# A minibinder against a Sphingomonas DUF6491 family protein

The target is a DUF6491 family protein from an unclassified Sphingomonas.

Target sequence: MRILLLAPIALLAVATGADSQSRPDELARATAGRIAGKPVSCVDPRLVDGPTVVGKQTLIYRQGRGRVWVNTLPEECLGLRFNAVPVVEMLNGEMCRNDSFTPVSPGAIPGGRCRLGSFTPYDRPKR

Starting binder sequence: SSDEYELRNLQRVLQMVESVKMSREELERLREFLQNLAKNYPEDSPVYSLIQQIIKKIEELLAAQ

Folding the sequences together gives this model.
């Protein structure tokens, strides 16, 4: 009766330390466990909370507990800091792709206009 | 109404003005932006009223400097 000793393969836990210079994973955390759907042009602003600024070109809105909307701007938005308030000019009571907004934040001078991109829904898989 | 989203965001601007020390230049530029933004709303709308409230707060801060 030959007992084969299998050496345990040590799991290399690559702990990527969170460096103080970067917060790249805010989008990844918001969309974790969710699957991207088809982008849409407009969302109902009454149904969403946010936005959360996660970079110079990315906004996140939450809709209830299940859905996250990711809006990737067509261009980098100067003044879109993590603490900025995007003041959106809505035409028809909907918040749509290409709607103009101005980011308002301490240390940034208001006046640059930016544009929303499309809204990509991220949903949890249905059971 | 669609005004709820705009009101929430403008309330965040008011809280920023009340809680963060801003320079004279920042306050003057923000006032100018808000004065122009107000032109997009009817004078009897809640959004217009909140914009004017923020402008008034800015003017108080400028006078205290």
């Amino acid at each position: 009766m030959r007992i084969l000793l299998l050496a345990p393969i040590a799991l290399l836990a690559v702990a990527t330390g969170a460096d103080s210079q970067s917060r790249p994973d805010e989008l990844a955390r918001a969309t974790a466990g969710r699957i991207a759907g088809k982008p849409v042009s407009c969302v109902d602003p009454r149904l969403v909370d946010g936005p959360t600024v996660v970079g110079k070109q990315t906004l996140i809105y939450r809709q209830g507990r299940g859905r996250v909307w990711v809006n990737t701007l067509p261009e980098e938005c100067l003044g879109l800091r993590f603490n900025a308030v995007p003041v959106v000019e809505m035409l028809n009571g909907e918040m749509c792709r290409n709607d103009s907004f101005t980011p308002v934040s301490p240390g940034a001078i208001p006046g640059g206009r930016c544009r929303l991109g499309s809204f990509t829904p991220y949903d949890r898989p249905k059971r | 109404s669609s005004d709820e989203y705009e009101l929430r965001n403008l309330q965040r601007v008011l809280q920023m003005v009340e809680s963060v020390k801003m320079s004279r230049e920042e306050l003057e530029r923000l006032r100018e932006f808000l004065q122009n933004l107000a032109k997009n709303y009817p004078e009897d709308s809640p959004v217009y009223s909140l914009i004017q409230q923020i402008i008034k707060k800015i003017e108080e801060l400028l006078a205290a400097q």

All structures and binding effects here come from computation, not measurement.

## Helix 2 and the loop before it

Trial 1 puts alanine in place of the binder's Arg29, which rests against target Ile109 and Pro110. With this mutation present, the binder's predicted hold stays about the same, and the starting design remains the running best. Ala29 still reaches Ile109 but not Pro110, suggesting that the long arginine adds little.

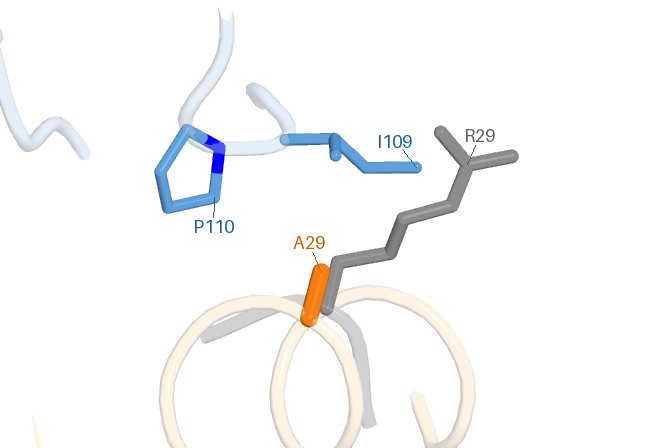
Alanine in place of Arg29 beside target Ile109 and Pro110, with the old side chain gray, the new one orange and target residues blue. The close-ups each come from a single predicted structure, whose polar contacts are dashed; the text goes by what most predictions agree on, which may be fewer bonds.

Trial 2 pairs alanine in place of Arg29 with tyrosine in place of Met22, a binder loop residue without lasting target contact. Carrying both, the binder is expected to attach more firmly, and it becomes the running best. Tyr22 lies against target Gly107 and hydrogen-bonds to its backbone, while binder Glu26 gives up its own bond there. Since Ala29 alone changes little, the tyrosine probably supplies the gain.

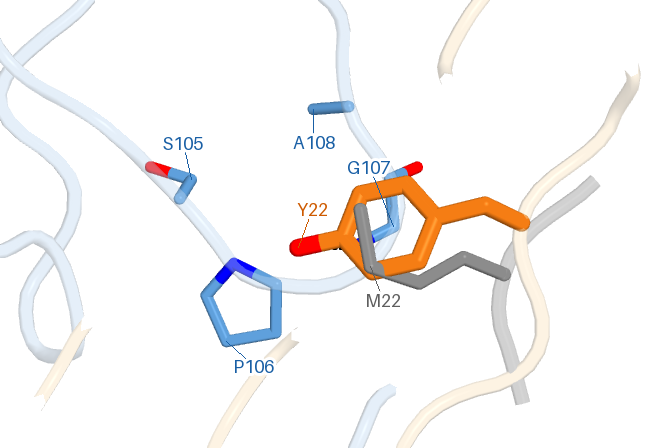
Tyrosine in place of Met22, with target Ser105 through Ala108.

## Helix 1

Trial 3 puts glutamine in place of the binder's Glu6, which touches target Met90. The mutation appears to improve predicted binding and is carried forward. Gln6 trades that contact for a hydrogen bond to the backbone of target Val88. An amide can donate a hydrogen bond where a carboxylate cannot, which may suit this strand.

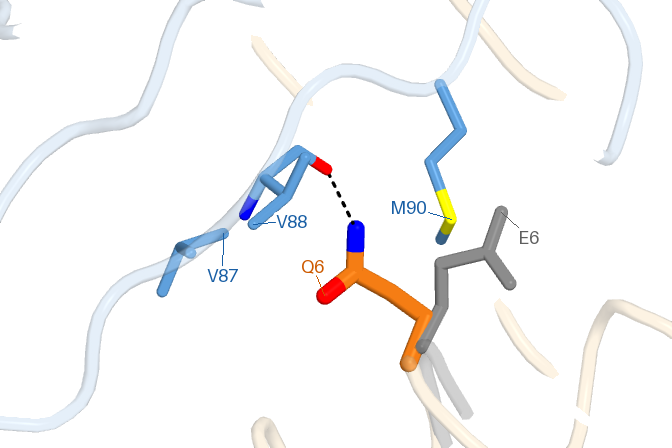
Glutamine in place of Glu6, with target Val87, Val88 and Met90.

Trial 4 puts leucine in place of the binder's Val13, which sits against target Val104. This version is modelled to bind far more loosely than the running best and is dropped. Leu13 still meets Val104, but binder Met16 no longer does, and binder Tyr22 loses its bond to target Gly107. The extra bulk may disturb the neighbouring fit.

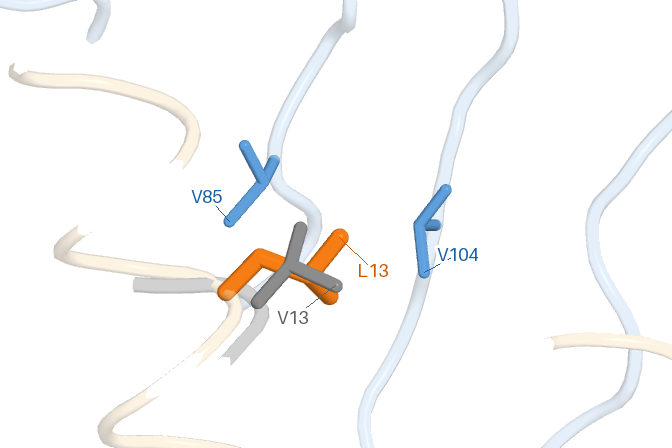
Leucine in place of Val13, with target Val85 and Val104.

## Around the target's Gly107 loop

Trial 5 puts serine in place of the binder's Tyr22, which touches and hydrogen-bonds to target Gly107. Swapped into the running best, serine impairs computed binding and is not kept. Ser22 only grazes Gly107, so its hydroxyl probably sits on too short a side chain to stand in for tyrosine.

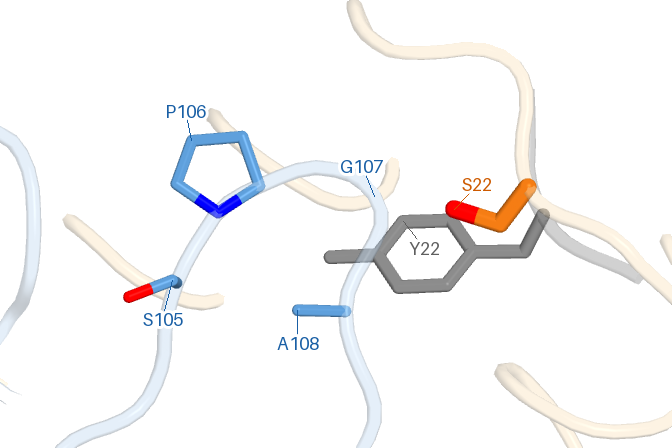
Serine in place of Tyr22, with target Ser105 through Ala108.

Trial 6 puts asparagine in place of Glu25, which brushes target Ile109 from the binder's helix 2. After this mutation, the binder is predicted to bind much as before, and the running best stands. Asn25 has no lasting target contact, consistent with a peripheral position. A new bond from binder Asn9 to the backbone of target Pro86 brings no evident benefit.

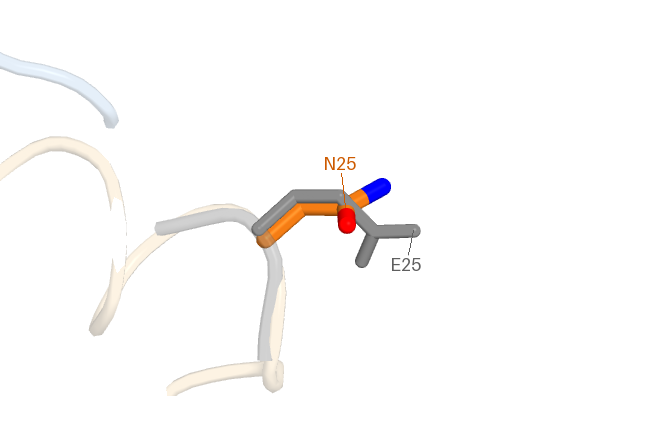
Asparagine in place of Glu25, with no target residue near enough to draw.

Trial 7 combines lysine in place of Arg12, which meets target Val85 from helix 1, with glutamine in place of Glu26, which meets target Ala108 and Ile109 from helix 2. With both present, the binder's predicted hold loosens greatly, and the pair is dropped. In a shifted pose, Lys12 keeps Val85, while Gln26 bonds to the Ala108 backbone and touches target Pro110. Binder Arg8 and Tyr22 lose their bonds to target Val48 and Gly107, with Tyr22 bonding to target Ser105 instead. These rearrangements may explain the loss, but neither mutation can be singled out.

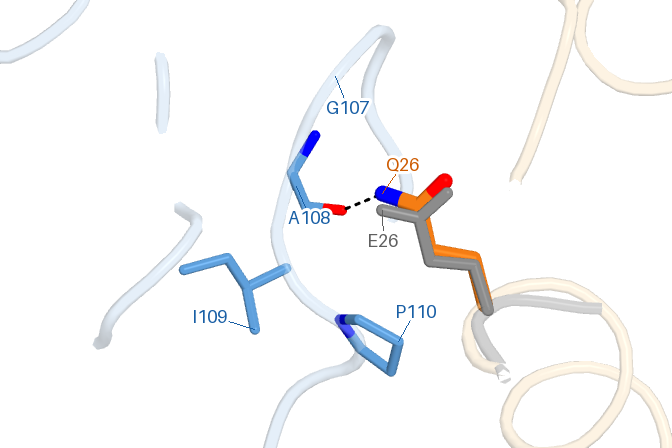
Glutamine in place of Glu26 near target Gly107 through Pro110, with the old binder laid onto the new pose.

Trial 8 puts asparagine in place of Leu30, which leans on target Pro110 from helix 2. Carrying it, the binder is expected to attach more firmly, and it becomes the running best. Asn30 keeps the proline contact and adds a hydrogen bond to the backbone of target Ala108. The likely advantage is a polar link from a side chain of similar size.

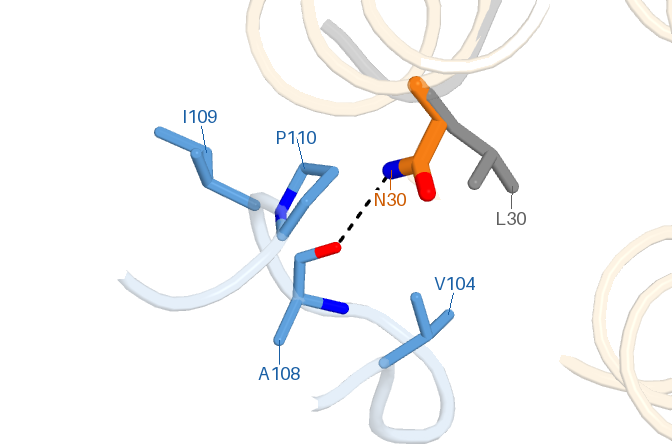
Asparagine in place of Leu30, with target Val104, Ala108, Ile109 and Pro110.

Trial 9 puts serine in place of that Asn30, the binder's partner for target Ala108 and Pro110. The mutation appears to impair predicted binding severely, so Asn30 stays. The complex cannot be modelled reliably, leaving no contacts to interpret. Serine may simply be too small for a space that leucine and asparagine both fill.

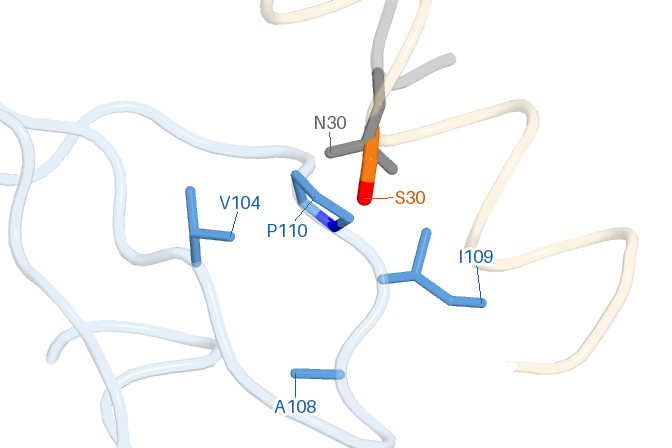
Serine in place of Asn30, with target Val104, Ala108, Ile109 and Pro110.

## Along the target's Val87 strand

Trial 10 puts asparagine in place of the binder's Gln6, which bonds to the backbone of target Val88. This version is computed to bind far more loosely and is dropped. Asn6 keeps the bond and touches target Val87, but binder Met16 leaves target Val85, Val104 and Ser105. Making the same bond with a shorter side chain may pull helix 1 out of position.

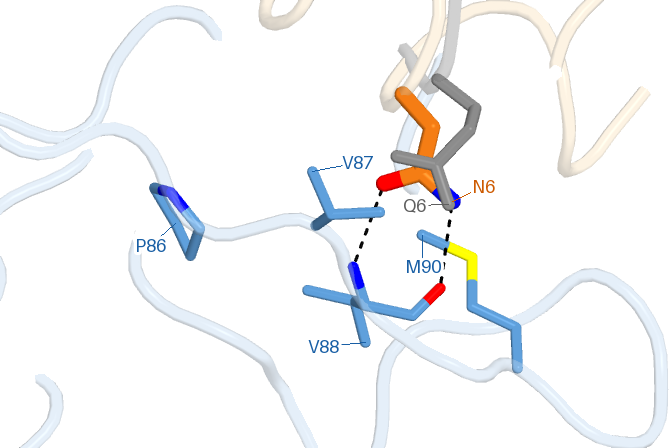
Asparagine in place of Gln6, with target Pro86, Val87, Val88 and Met90.

Trial 11 combines lysine in place of Arg12, next to target Val85, with phenylalanine in place of Leu37, which touches target Val87 from helix 2. Swapped into the running best, the pair boosts predicted binding, and both are kept. Lys12 retains Val85, Phe37 spans target Val87 and Glu89, and binder Gln6 picks up target Met90. The broader aromatic surface is a plausible cause, though neither mutation is tested alone.

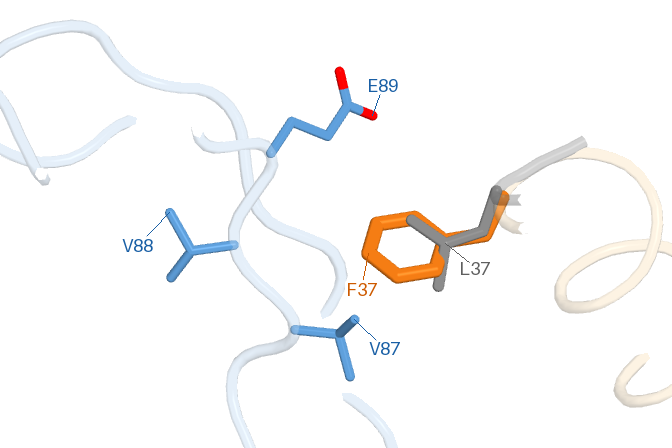
Phenylalanine in place of Leu37, with target Val87, Val88 and Glu89.

## The binder's loop and helix 3

Trial 12 restores methionine in place of the binder's Tyr22, which touches and bonds to target Gly107. After this reversal, the binder is predicted to bind far more loosely, so Tyr22 stays. Met22 makes no lasting target contact and other contacts are unchanged, supporting the idea that tyrosine anchors this loop.

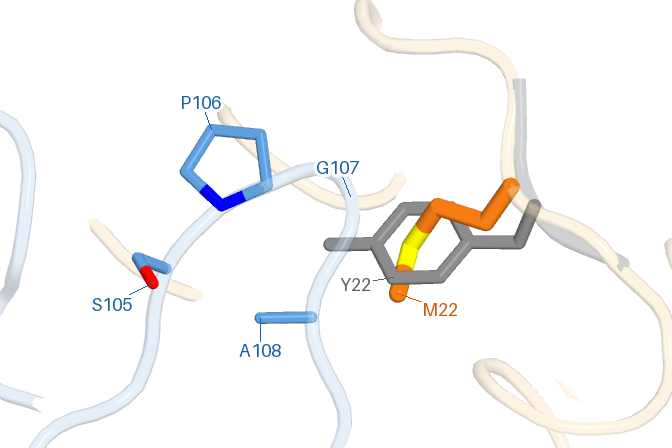
Methionine in place of Tyr22, with target Ser105 through Ala108.

Trial 13 puts tryptophan in place of Tyr48, a residue of binder helix 3 with no persistent target contact. With tryptophan present, the modelled hold is about the same, and the running best stands. Trp48 does not engage the target either, which probably explains why the larger ring adds nothing.

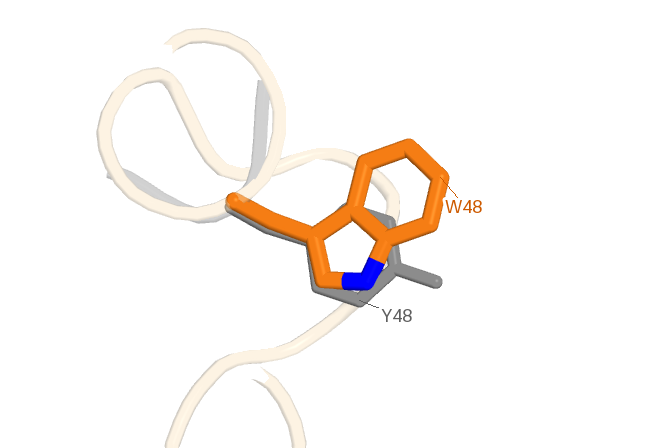
Tryptophan in place of Tyr48, with no target residue near enough to draw.

## Across the binding face

Trial 14 combines serine in place of Asn9, which meets target Val85 from helix 1, with leucine in place of Asn30, which engages target Ala108 and Pro110. Carrying both, the binder is expected to attach about as firmly, and neither is kept. Ser9 only skims target Val85 and Pro86, while Leu30 keeps Pro110 without the Ala108 bond. The contacts do not explain why undoing trial 8 has no clear cost here.

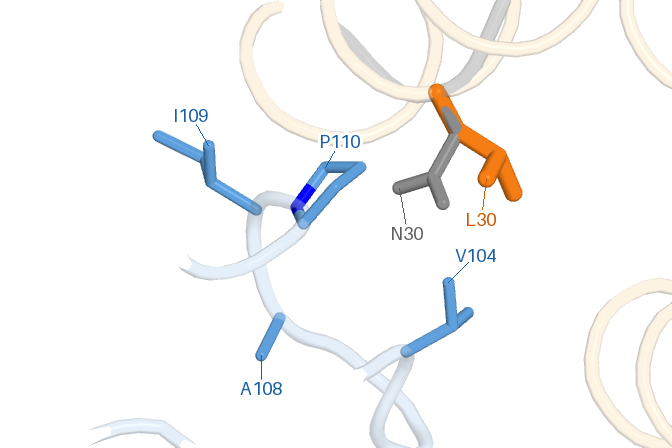
Leucine in place of Asn30, with target Val104, Ala108, Ile109 and Pro110.

Trial 15 puts tryptophan in place of Tyr5 and proline in place of Glu25. On binder helix 1, Tyr5 nestles among target Pro45, Pro51, Tyr61, Met90 and Met95 and hydrogen-bonds to Tyr61, while Glu25 now rests on target Ile109. The pair appears to impair predicted binding severely and is dropped. The pose changes, and neither new residue holds a target contact. Tryptophan may overfill the pocket and proline may distort helix 2, but their effects cannot be separated.

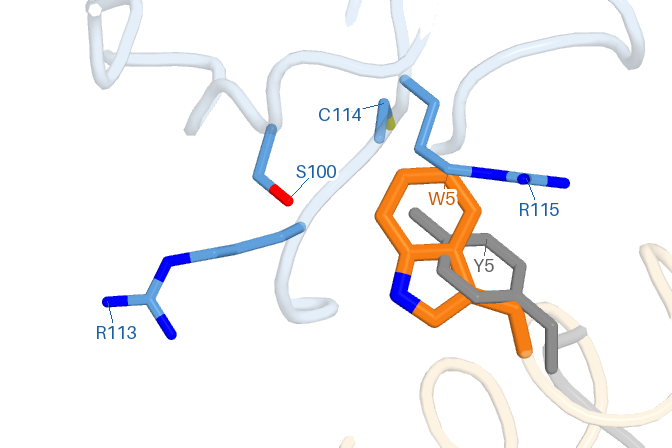
Tryptophan in place of Tyr5, with target Ser100, Arg113, Cys114 and Arg115, and the old binder laid onto the new pose.

Trial 16 combines alanine in place of the binder's terminal Ser1, which grazes target Arg46, with histidine in place of Tyr22, the partner of target Gly107. This version is modelled to bind more loosely than the running best and is not kept. Ala1 remains marginal, and His22 preserves both the Gly107 contact and the bond, while binder Glu25 leaves target Ile109. The smaller ring may fit less well, although the trial does not isolate it.

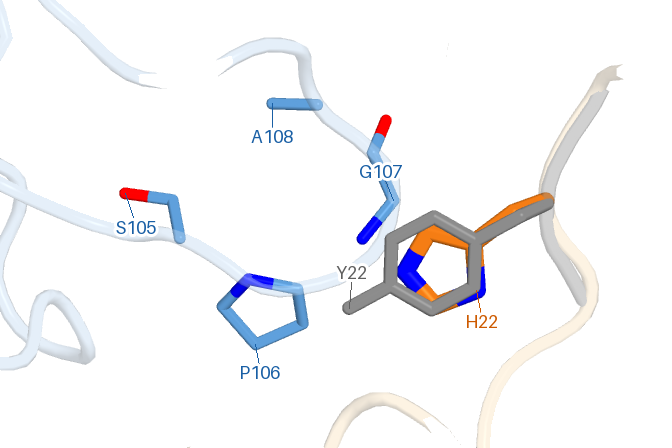
Histidine in place of Tyr22, with target Ser105 through Ala108.

## The whole interface

The overall best design comes from trial 11 and carries Gln6, Lys12, Tyr22, Ala29, Asn30 and Phe37. It is predicted to bind far better than the starting design, with a confidently modelled interface.

Final binder sequence: SSDEYQLRNLQKVLQMVESVKYSREELEANREFLQNFAKNYPEDSPVYSLIQQIIKKIEELLAAQ

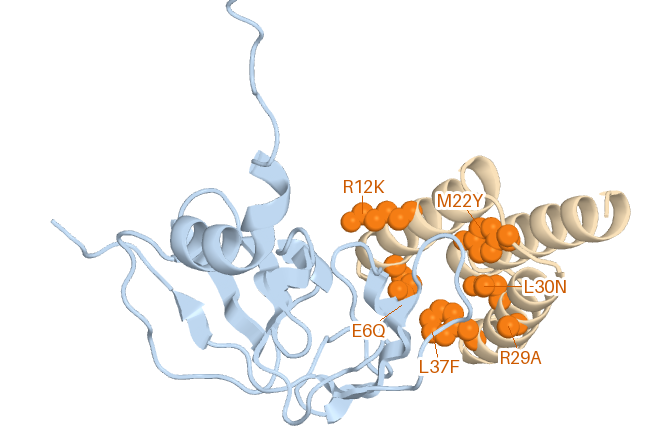
The final complex, with the target pale blue, the binder pale orange and side chains that differ from the start as orange spheres.

The predictions favor a binder that covers the target's hydrophobic side chains while hydrogen-bonding to its backbone. The best-supported choices are tyrosine at binder position 22, reaching target Gly107, and glutamine at 6, an amide with the length to suit target Val88. Position 30 favors a medium-sized side chain against target Pro110. Asparagine there adds a bond to target Ala108, though leucine does about as well when paired with binder Ser9.

In the model, binder Tyr5 fills the pocket around target Tyr61, and binder Arg8 bonds to the backbone of target Val48. Binder Val13, Met16 and Phe33 cover the patch formed by target Val85, Val87 and Val104. Binder Phe37, favored together with Lys12, extends that cover. Binder positions 25, 29 and 48 tolerate asparagine, alanine and tryptophan, respectively.

The predictions argue against leucine at 13, asparagine at 6, serine at 30, and serine or methionine at 22. Tryptophan at 5, proline at 25, glutamine at 26 and histidine at 22 also warrant caution, though each is seen only alongside another mutation. Keeping a hydrogen bond does not seem to be enough if the surrounding contacts shift.